# Nanobody design against a Burkholderiales RelE/ParE family toxin

The target is a type II toxin-antitoxin system RelE/ParE family toxin from Burkholderiales.

Target sequence: MSIPVNARVRAVPNFLACLLAARAFMEEQDTASAPSRFKKLQAEVVKARALLSFAPASGRPARFLDAKSGWGQFQSEQARQLARALGMPELRELVLARHVVLYAHSKQDVVLLSMRHERQLAYRLQ

Starting nanobody, numbered sequentially along the chain: QVQLQESGGGLVQAGGSLTLSCAVSGLTVETHPMGWFRQAPGKEREFVAAIEPIGGSTYYTDSVKGRFTISRDNAKNTVFLQMNSLKPEDTAVYYCAASNLYFFPPSDKTEDYAYWGQGTQVTVSS

Predicted complex (target, then binder):
Amino acid sequence: MSIPVNARVRAVPNFLACLLAARAFMEEQDTASAPSRFKKLQAEVVKARALLSFAPASGRPARFLDAKSGWGQFQSEQARQLARALGMPELRELVLARHVVLYAHSKQDVVLLSMRHERQLAYRLQ
Amino acid sequence: QVQLQESGGGLVQAGGSLTLSCAVSGLTVETHPMGWFRQAPGKEREFVAAIEPIGGSTYYTDSVKGRFTISRDNAKNTVFLQMNSLKPEDTAVYYCAASNLYFFPPSDKTEDYAYWGQGTQVTVSS
Repeated sequence: MSIPVNARVRAVPNFLACLLAARAFMEEQDTASAPSRFKKLQAEVVKARALLSFAPASGRPARFLDAKSGWGQFQSEQARQLARALGMPELRELVLARHVVLYAHSKQDVVLLSMRHERQLAYRLQ
Repeated sequence: QVQLQESGGGLVQAGGSLTLSCAVSGLTVETHPMGWFRQAPGKEREFVAAIEPIGGSTYYTDSVKGRFTISRDNAKNTVFLQMNSLKPEDTAVYYCAASNLYFFPPSDKTEDYAYWGQGTQVTVSS
């Protein structure tokens, strides 16, 4: 059992832009339901923050790092460079109801980097 | 280019109220942590209030809690500080600030904010 670490959770602006992009997509699909669907996503992010603060390694190792395509390998290298620049070599994904969150972490720090819909092939990383 | 422009400062008697505004261009207040800091003569710049991106939870230094309210208008890309029950101790230059990194909760440290306005003077007379 991991000991709780009370890790400091942060997010880069790219992650927040991904949240707003998700809201825009929901509005495009159905304006009337978008507010409630986005509020549900926001609640999931709040729960993710609490979980990752408690246990930074709770997510799975990032699956896109196994990608075979040229685009996927480029994505993997971008993500690894970001993690090294932050001093946080561990890259993981946390799976939400319809989205996946990419984050980097150390023992006491977590930085939310990006988010994609489960059906998307790639993250926005910049 | 990012610009933050404060307005609304002035001279007010103790017990009075003022509303400060911070008009922002070059970044989106909804996706960046926004805060207010103040600097009294001969003192270091100190944290006053912050508002979280997107969800809008608010945080205050103890000396202003219950008297000051930070808010924002996403459509106008503007942040506000409503100051009620003003005291002579509130006399300071007030600065609007924005960060490139969202902390949970928002940072109360000046070094974590990348963008600053020029400040607006608030003077509270006895």

Every structure and binding outcome here was computed rather than measured.

## The CDR1 edge and the target's helices

The binder was first modified through H32L, G55K and F104G, and its predicted affinity fell sharply. In the template, the best design so far, binder H32 and G55 only grazed target P13 and Q42. F104 in CDR3 lay against target V9, R10, A11 and R49 and formed a backbone hydrogen bond with V9. The variant could not be placed with confidence. Removing the phenyl ring is the most plausible cause, although the mutations were not tested separately.

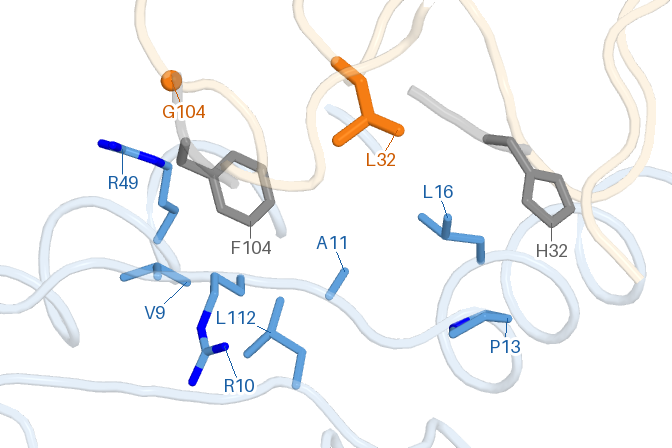
F104G and H32L near target V9, R10, A11, P13 and R49, with old side chains in gray, new ones in orange and target residues in blue. In every panel, a dashed line is a polar contact in that particular model; the discussion ignores those that don't recur across predictions.

The short version for E30R: likely worse binding. Binder E30 in CDR1 had rested on target L20 and formed a salt bridge with R23, both helical residues. Arginine would put a positive charge beside another, which may explain why no reliable pose emerged.

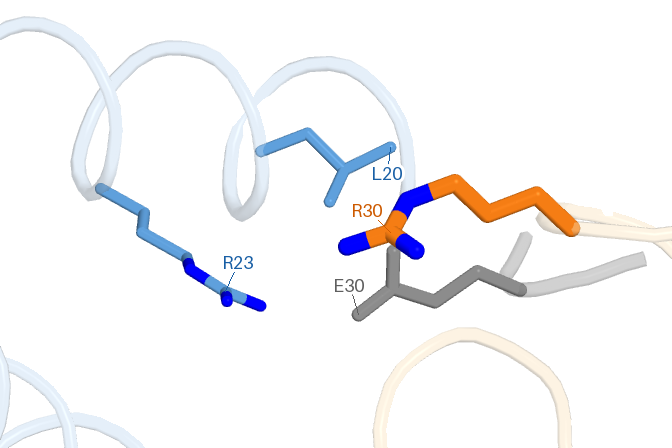
E30R beside target L20 and R23.

E30R together with G55D likely disfavored complex formation. Adding an acid in CDR2, near target Q42, did not restore a credible pose. The loss of the charge pairing with target R23 was again the natural suspect, and the starting design remained the template.

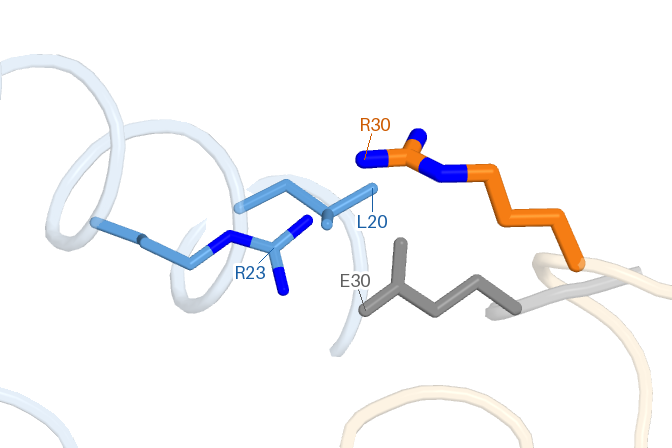
E30R, from the variant with G55D, beside target L20 and R23.

## CDR3 along the target's strand

With L101Y on the binder, predicted affinity increased relative to the template. The tyrosine lay on target R10, in a strand, and V12, in the adjoining loop, just as the leucine had. A flat ring may cover an arginine side chain better, but the contacts alone did not explain the gain. Indeed, binder Y102 lost its packing on target A11, and F104 its backbone bond to V9. L101Y was carried forward.

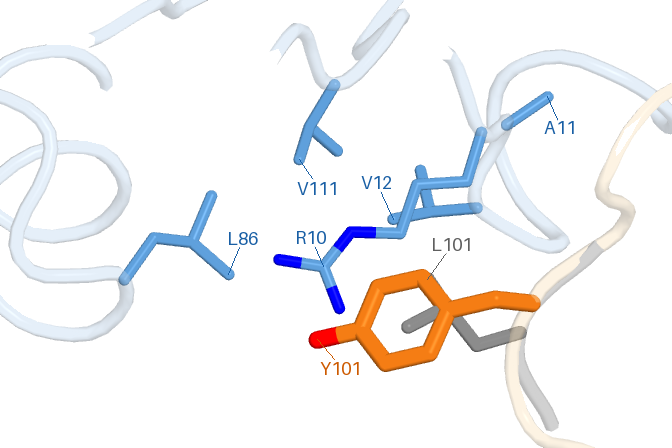
L101Y with target R10, A11 and V12.

Y102K, modelled against the target, gave a large loss in affinity. Binder Y102 had joined its backbone to target A11 by a hydrogen bond and laid its ring on L16. The lysine variant had no dependable pose. A flexible, charged side chain is probably a poor cover for leucine, especially on a face rich in arginines.

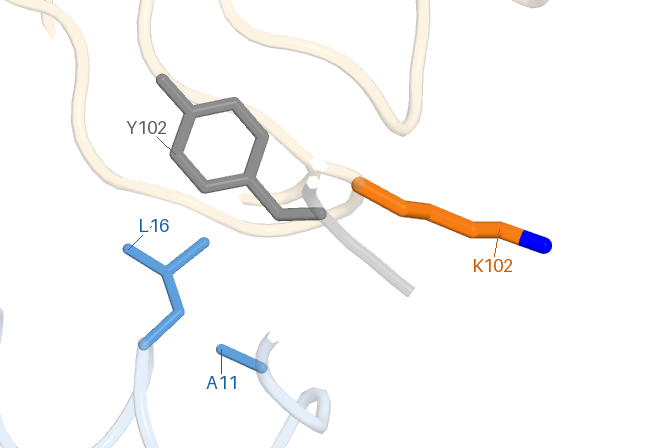
Y102K beside target A11 and L16.

Basically, F104L with D112E pushed predicted binding far downward. Binder F104 had spanned target V9, R10, A11, R49 and L112. Leucine kept only R49, packing against it and making a hydrogen bond through the backbone, while binder Y102 regained contact with A11. Since binder E112 preserved the salt bridge that D112 made with target R8, the smaller side chain at 104 was the likelier cause.

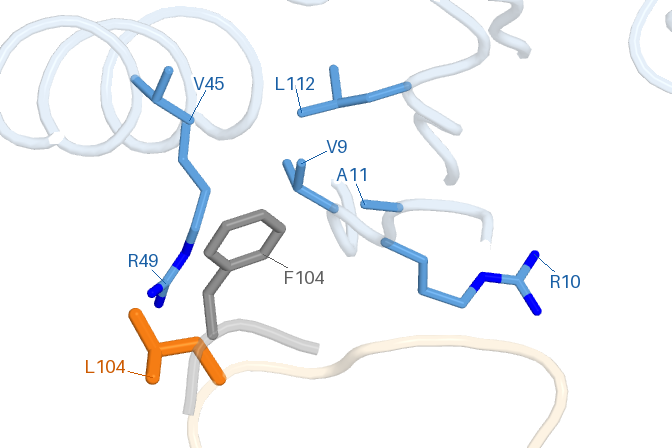
F104L among target V9, R10, A11, R49 and L112.

When the binder was modified through E30I, F103I and D112Y, its predicted affinity dropped steeply. I30 still touched target L20 but could not pair with R23, and Y112 gave up the salt bridge with target R8. Binder F103 had covered target R8 and R10, whereas isoleucine reached only R10. Binder F104 also came away from target R10, A11 and L112. Both charge pairing and aromatic packing suffered, so no single mutation could be blamed.

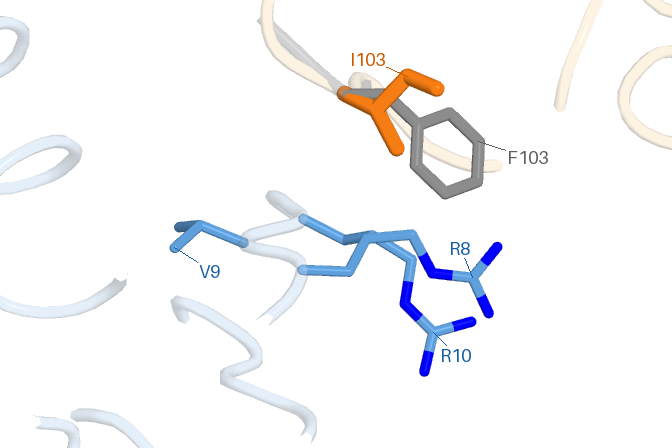
F103I beside target R8, V9 and R10.

For Y101S, Y102N and S107R, the short version was likely much worse binding. Small polar side chains replaced the rings that had covered target R10, V12 and L16, and a positive charge appeared at binder position 107, which had made no lasting contact. The placement of the binder became uncertain, plausibly because so much CDR3 packing surface was gone.

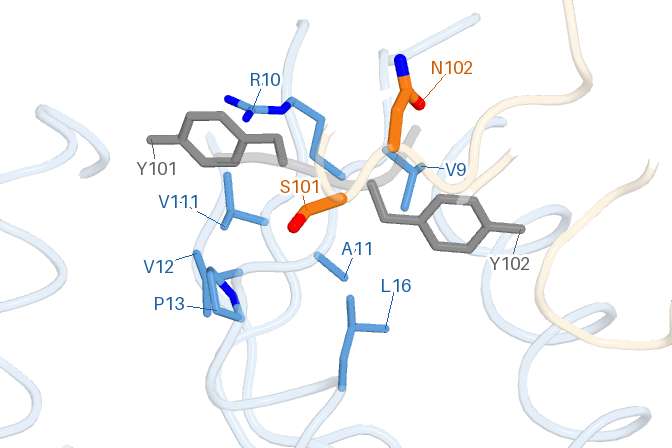
Y102N and Y101S near target R10, A11, V12 and L16.

F103P with F104Y likely disfavored complex formation, and by a wide margin. Proline only brushed target V9 and R10, where phenylalanine had lain on R8 and R10. Binder Y104 formed a backbone hydrogen bond with target V9, but its packing shrank to V9 and R49. Binder Y102 gained contact with target A11 and R49, including a hydrogen bond to the latter, without making up the difference. Proline may have distorted this stretch of CDR3, so the variant said little about tyrosine at 104 alone.

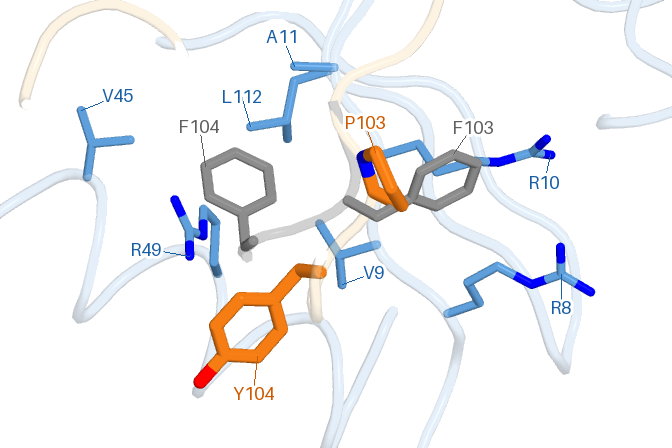
F104Y and F103P near target R8, V9, R10 and R49.

## CDR2 and CDR3 across strand and helices

The variant with G55D and F103Y showed increased predicted affinity relative to the template. Binder D55 formed a hydrogen bond with target Q42, where glycine had made no stable contact. Y103 kept the aromatic packing on target R8 and R10 and added a hydroxyl, which may suit those polar neighbours. Either could have produced the gain, and both entered the template.

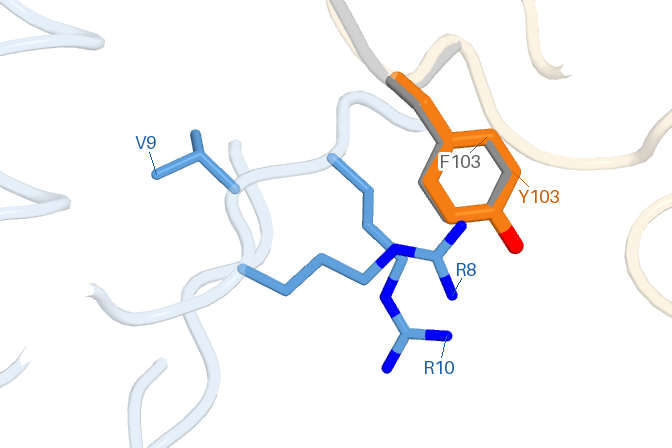
F103Y beside target R8, V9 and R10.

Modelled against the target, Y102M brought a loss in affinity. Methionine retained both the backbone bond to target A11 and the packing on L16, and binder F104 recovered its backbone bond to V9. However, binder I54 lost target L19, D55 its bond to Q42, and F104 its contact with target L112. A hydrophobic chain seemed more tolerable here than lysine, but the rigid ring may have positioned the surrounding loops better.

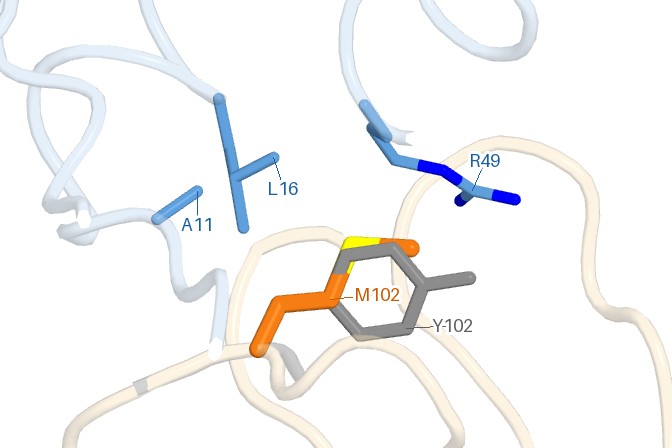
Y102M near target A11, L16 and R49.

In essence, H32Y, P33A and E52D pushed predicted binding downward. Binder Y32 rested on target P13 as histidine had, and position 33 stayed out of contact. D52 formed a salt bridge with target R49, a pairing that E52 had made in the starting design but no longer held. Meanwhile, binder I54 left target L20 and F38 for V45 and a backbone bond to Q42, and D55 exchanged its Q42 bond for contact with V46. The new salt bridge apparently did not pay for this rearrangement of CDR2.

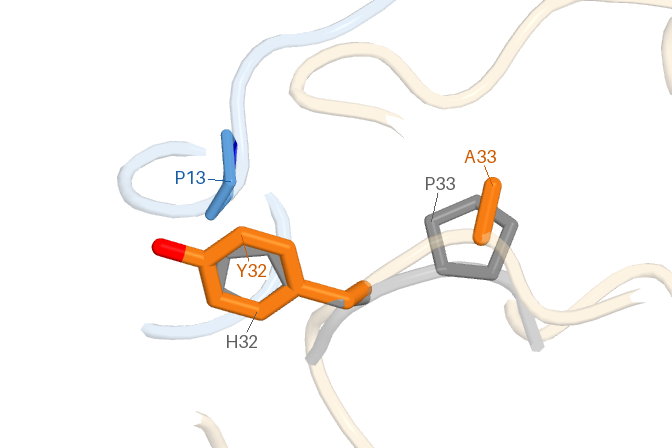
H32Y and P33A near target P13.

## The surface around target P13, L16 and L20

The binder was next modified through T31I, H32Y and N100Y, and its predicted affinity rose. T31 had touched target L16 and L20, while isoleucine covered P13, A17 and L20. Y32 stayed on P13, and Y100 settled on target V12 and P13, which asparagine had only skimmed. Binder I54 lost contact with target L16. Larger side chains with more nonpolar surface probably suited this hydrophobic patch. All three mutations were carried forward, with the credit unassigned among them.

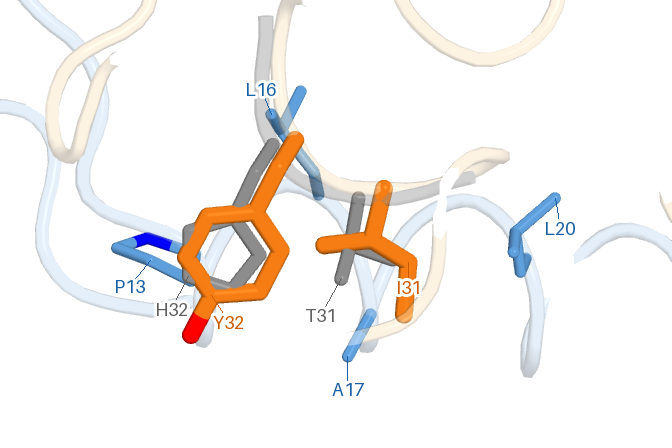
T31I and H32Y with target P13, L16, A17 and L20.

The short version for the reversions I31T and Y103F: likely worse binding. Binder T31 returned to target L16 and L20, giving up P13 and A17, and I54 regained L16. F103 still lay on target R8 and R10, but the salt bridge between binder D112 and R8 disappeared. The result supported keeping I31 and Y103 as a pair, without showing which mattered more.

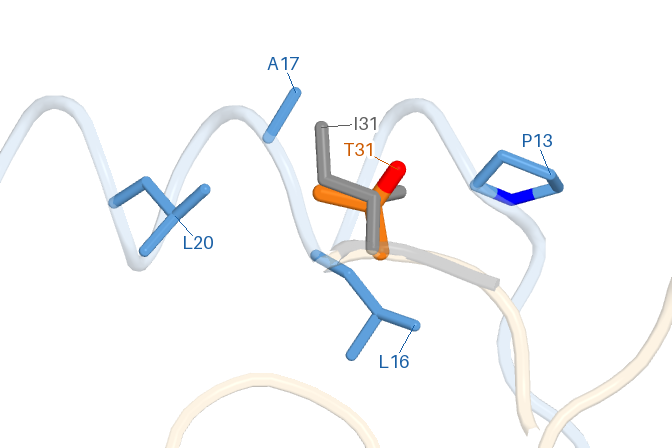
I31T near target P13, L16, A17 and L20.

I54M likely disfavored complex formation. Binder I54 in CDR2 sat against target L19, L20 and F38, and methionine kept all of these while adding L16. The contacts therefore did not account for the loss. One possibility is that a branched, less flexible side chain fits this hydrophobic site at a lower cost in ordering.

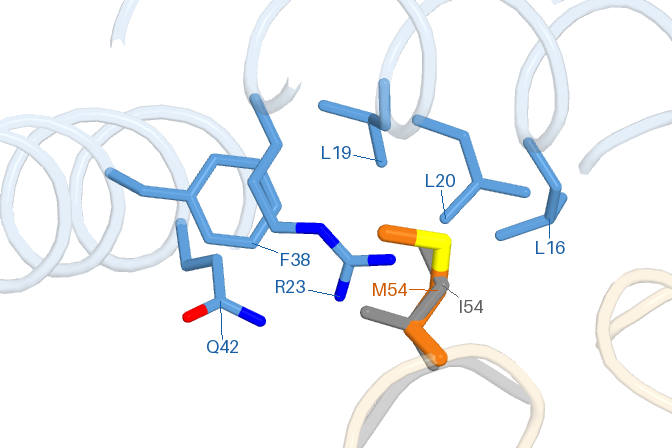
I54M among target L16, L19, L20 and F38.

With P53S, I54V and F104W on the binder, predicted affinity decreased relative to the template. Serine loosened the contact that proline had made with target L16, and the shorter valine kept L20 and F38 but no longer reached L19. Tryptophan touched the same target residues as F104. Thinner hydrophobic packing by CDR2 was the visible change, although a cost from the larger ring could not be excluded.

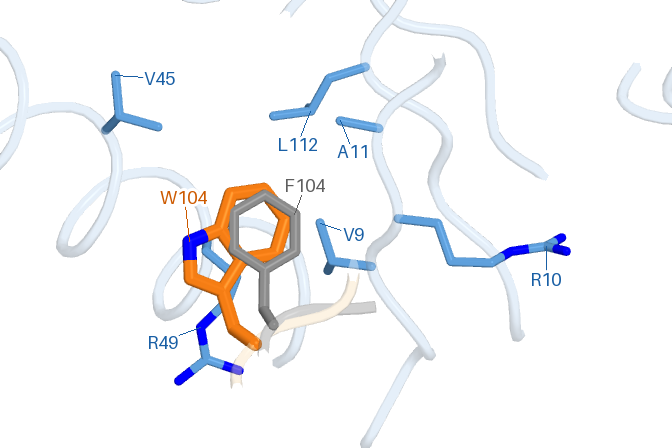
F104W among target V9, R10, A11, R49 and L112.

I31W, P53E and D55H, modelled against the target, produced a large loss in affinity and no trustworthy pose. Tryptophan may have been too bulky for the space binder I31 filled by target P13, A17 and L20, and glutamate would bring a charge to where P53 met target L16. Binder D55 had only a marginal contact with target Q42 by this stage, so its replacement was a less obvious cause.

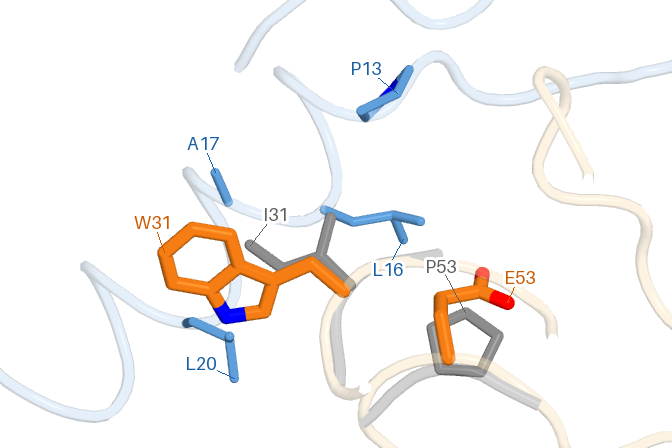
I31W and P53E, laid onto the earlier design's pose, near target P13, L16, A17 and L20.

Basically, Y100N, Y101L and Y102W pushed predicted binding far downward. Binder N100 lost target V12, and L101 lost R10. W102 kept the backbone bond to target A11 and spread over A11, F15, L16 and V45, but the whole binder shifted. Its I31 left target P13 and A17 for F38, Y32 reached L16, and E30 traded L20 for a hydrogen bond to Q42. The larger ring may have displaced the binder, though the two reversions also removed packing.

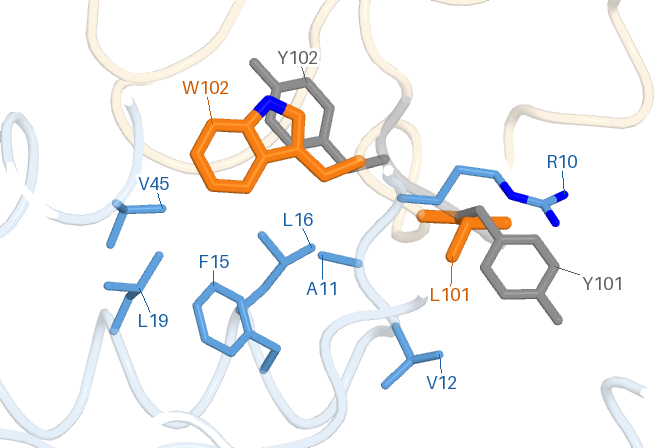
Y102W and Y101L near target R10, A11, V12, F15, L16 and V45.

## The resulting interface

The best design carried T31I, H32Y, G55D, N100Y, L101Y and F103Y. It was predicted to bind far better than the starting nanobody, with a confidently modelled interface.

Final sequence: QVQLQESGGGLVQAGGSLTLSCAVSGLTVEIYPMGWFRQAPGKEREFVAAIEPIDGSTYYTDSVKGRFTISRDNAKNTVFLQMNSLKPEDTAVYYCAASYYYYFPPSDKTEDYAYWGQGTQVTVSS

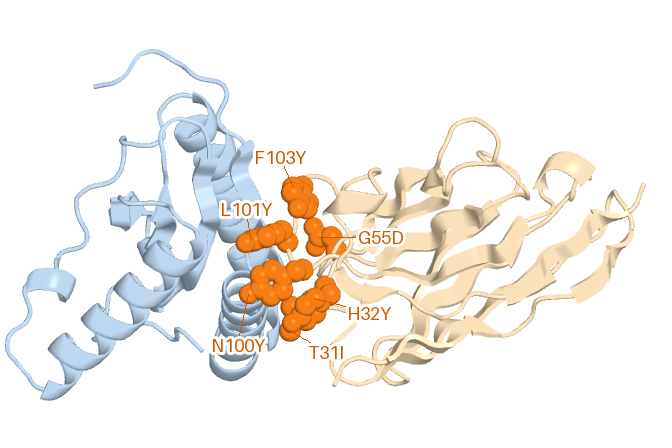
The whole final complex, with the target in pale blue, the binder in pale orange and side chains that differ from the start as orange spheres.

The predictions favor an aromatic run in CDR3 along the target's strand and the residues just after it. Binder Y100 covers target V12 and P13, Y101 covers R10 and V12, and Y103 covers R8 and R10. Y102 bonds to the target A11 backbone and rests on L16, while F104 spans target V9, R10, A11, R49 and L112. No variant that changed position 102 or 104 improved on its template.

On the helices, they favor moderately sized hydrophobic side chains: binder I31 on target P13, A17 and L20, P53 on L16, and I54 on L19, L20 and F38, with Y32 also on P13. They also favor acids at binder positions 30 and 112, paired with target R23 and R8. Binder D55 is less certain, since its hydrogen bond to target Q42 did not persist.

The predictions argue against positive charge at binder positions 30 and 102, and against methionine at 54 or 102, even though it kept the local contacts. On the evidence of combined mutations, they also discourage shrinking the CDR3 rings, placing polar residues at 53, or introducing tryptophan at 31 or 102.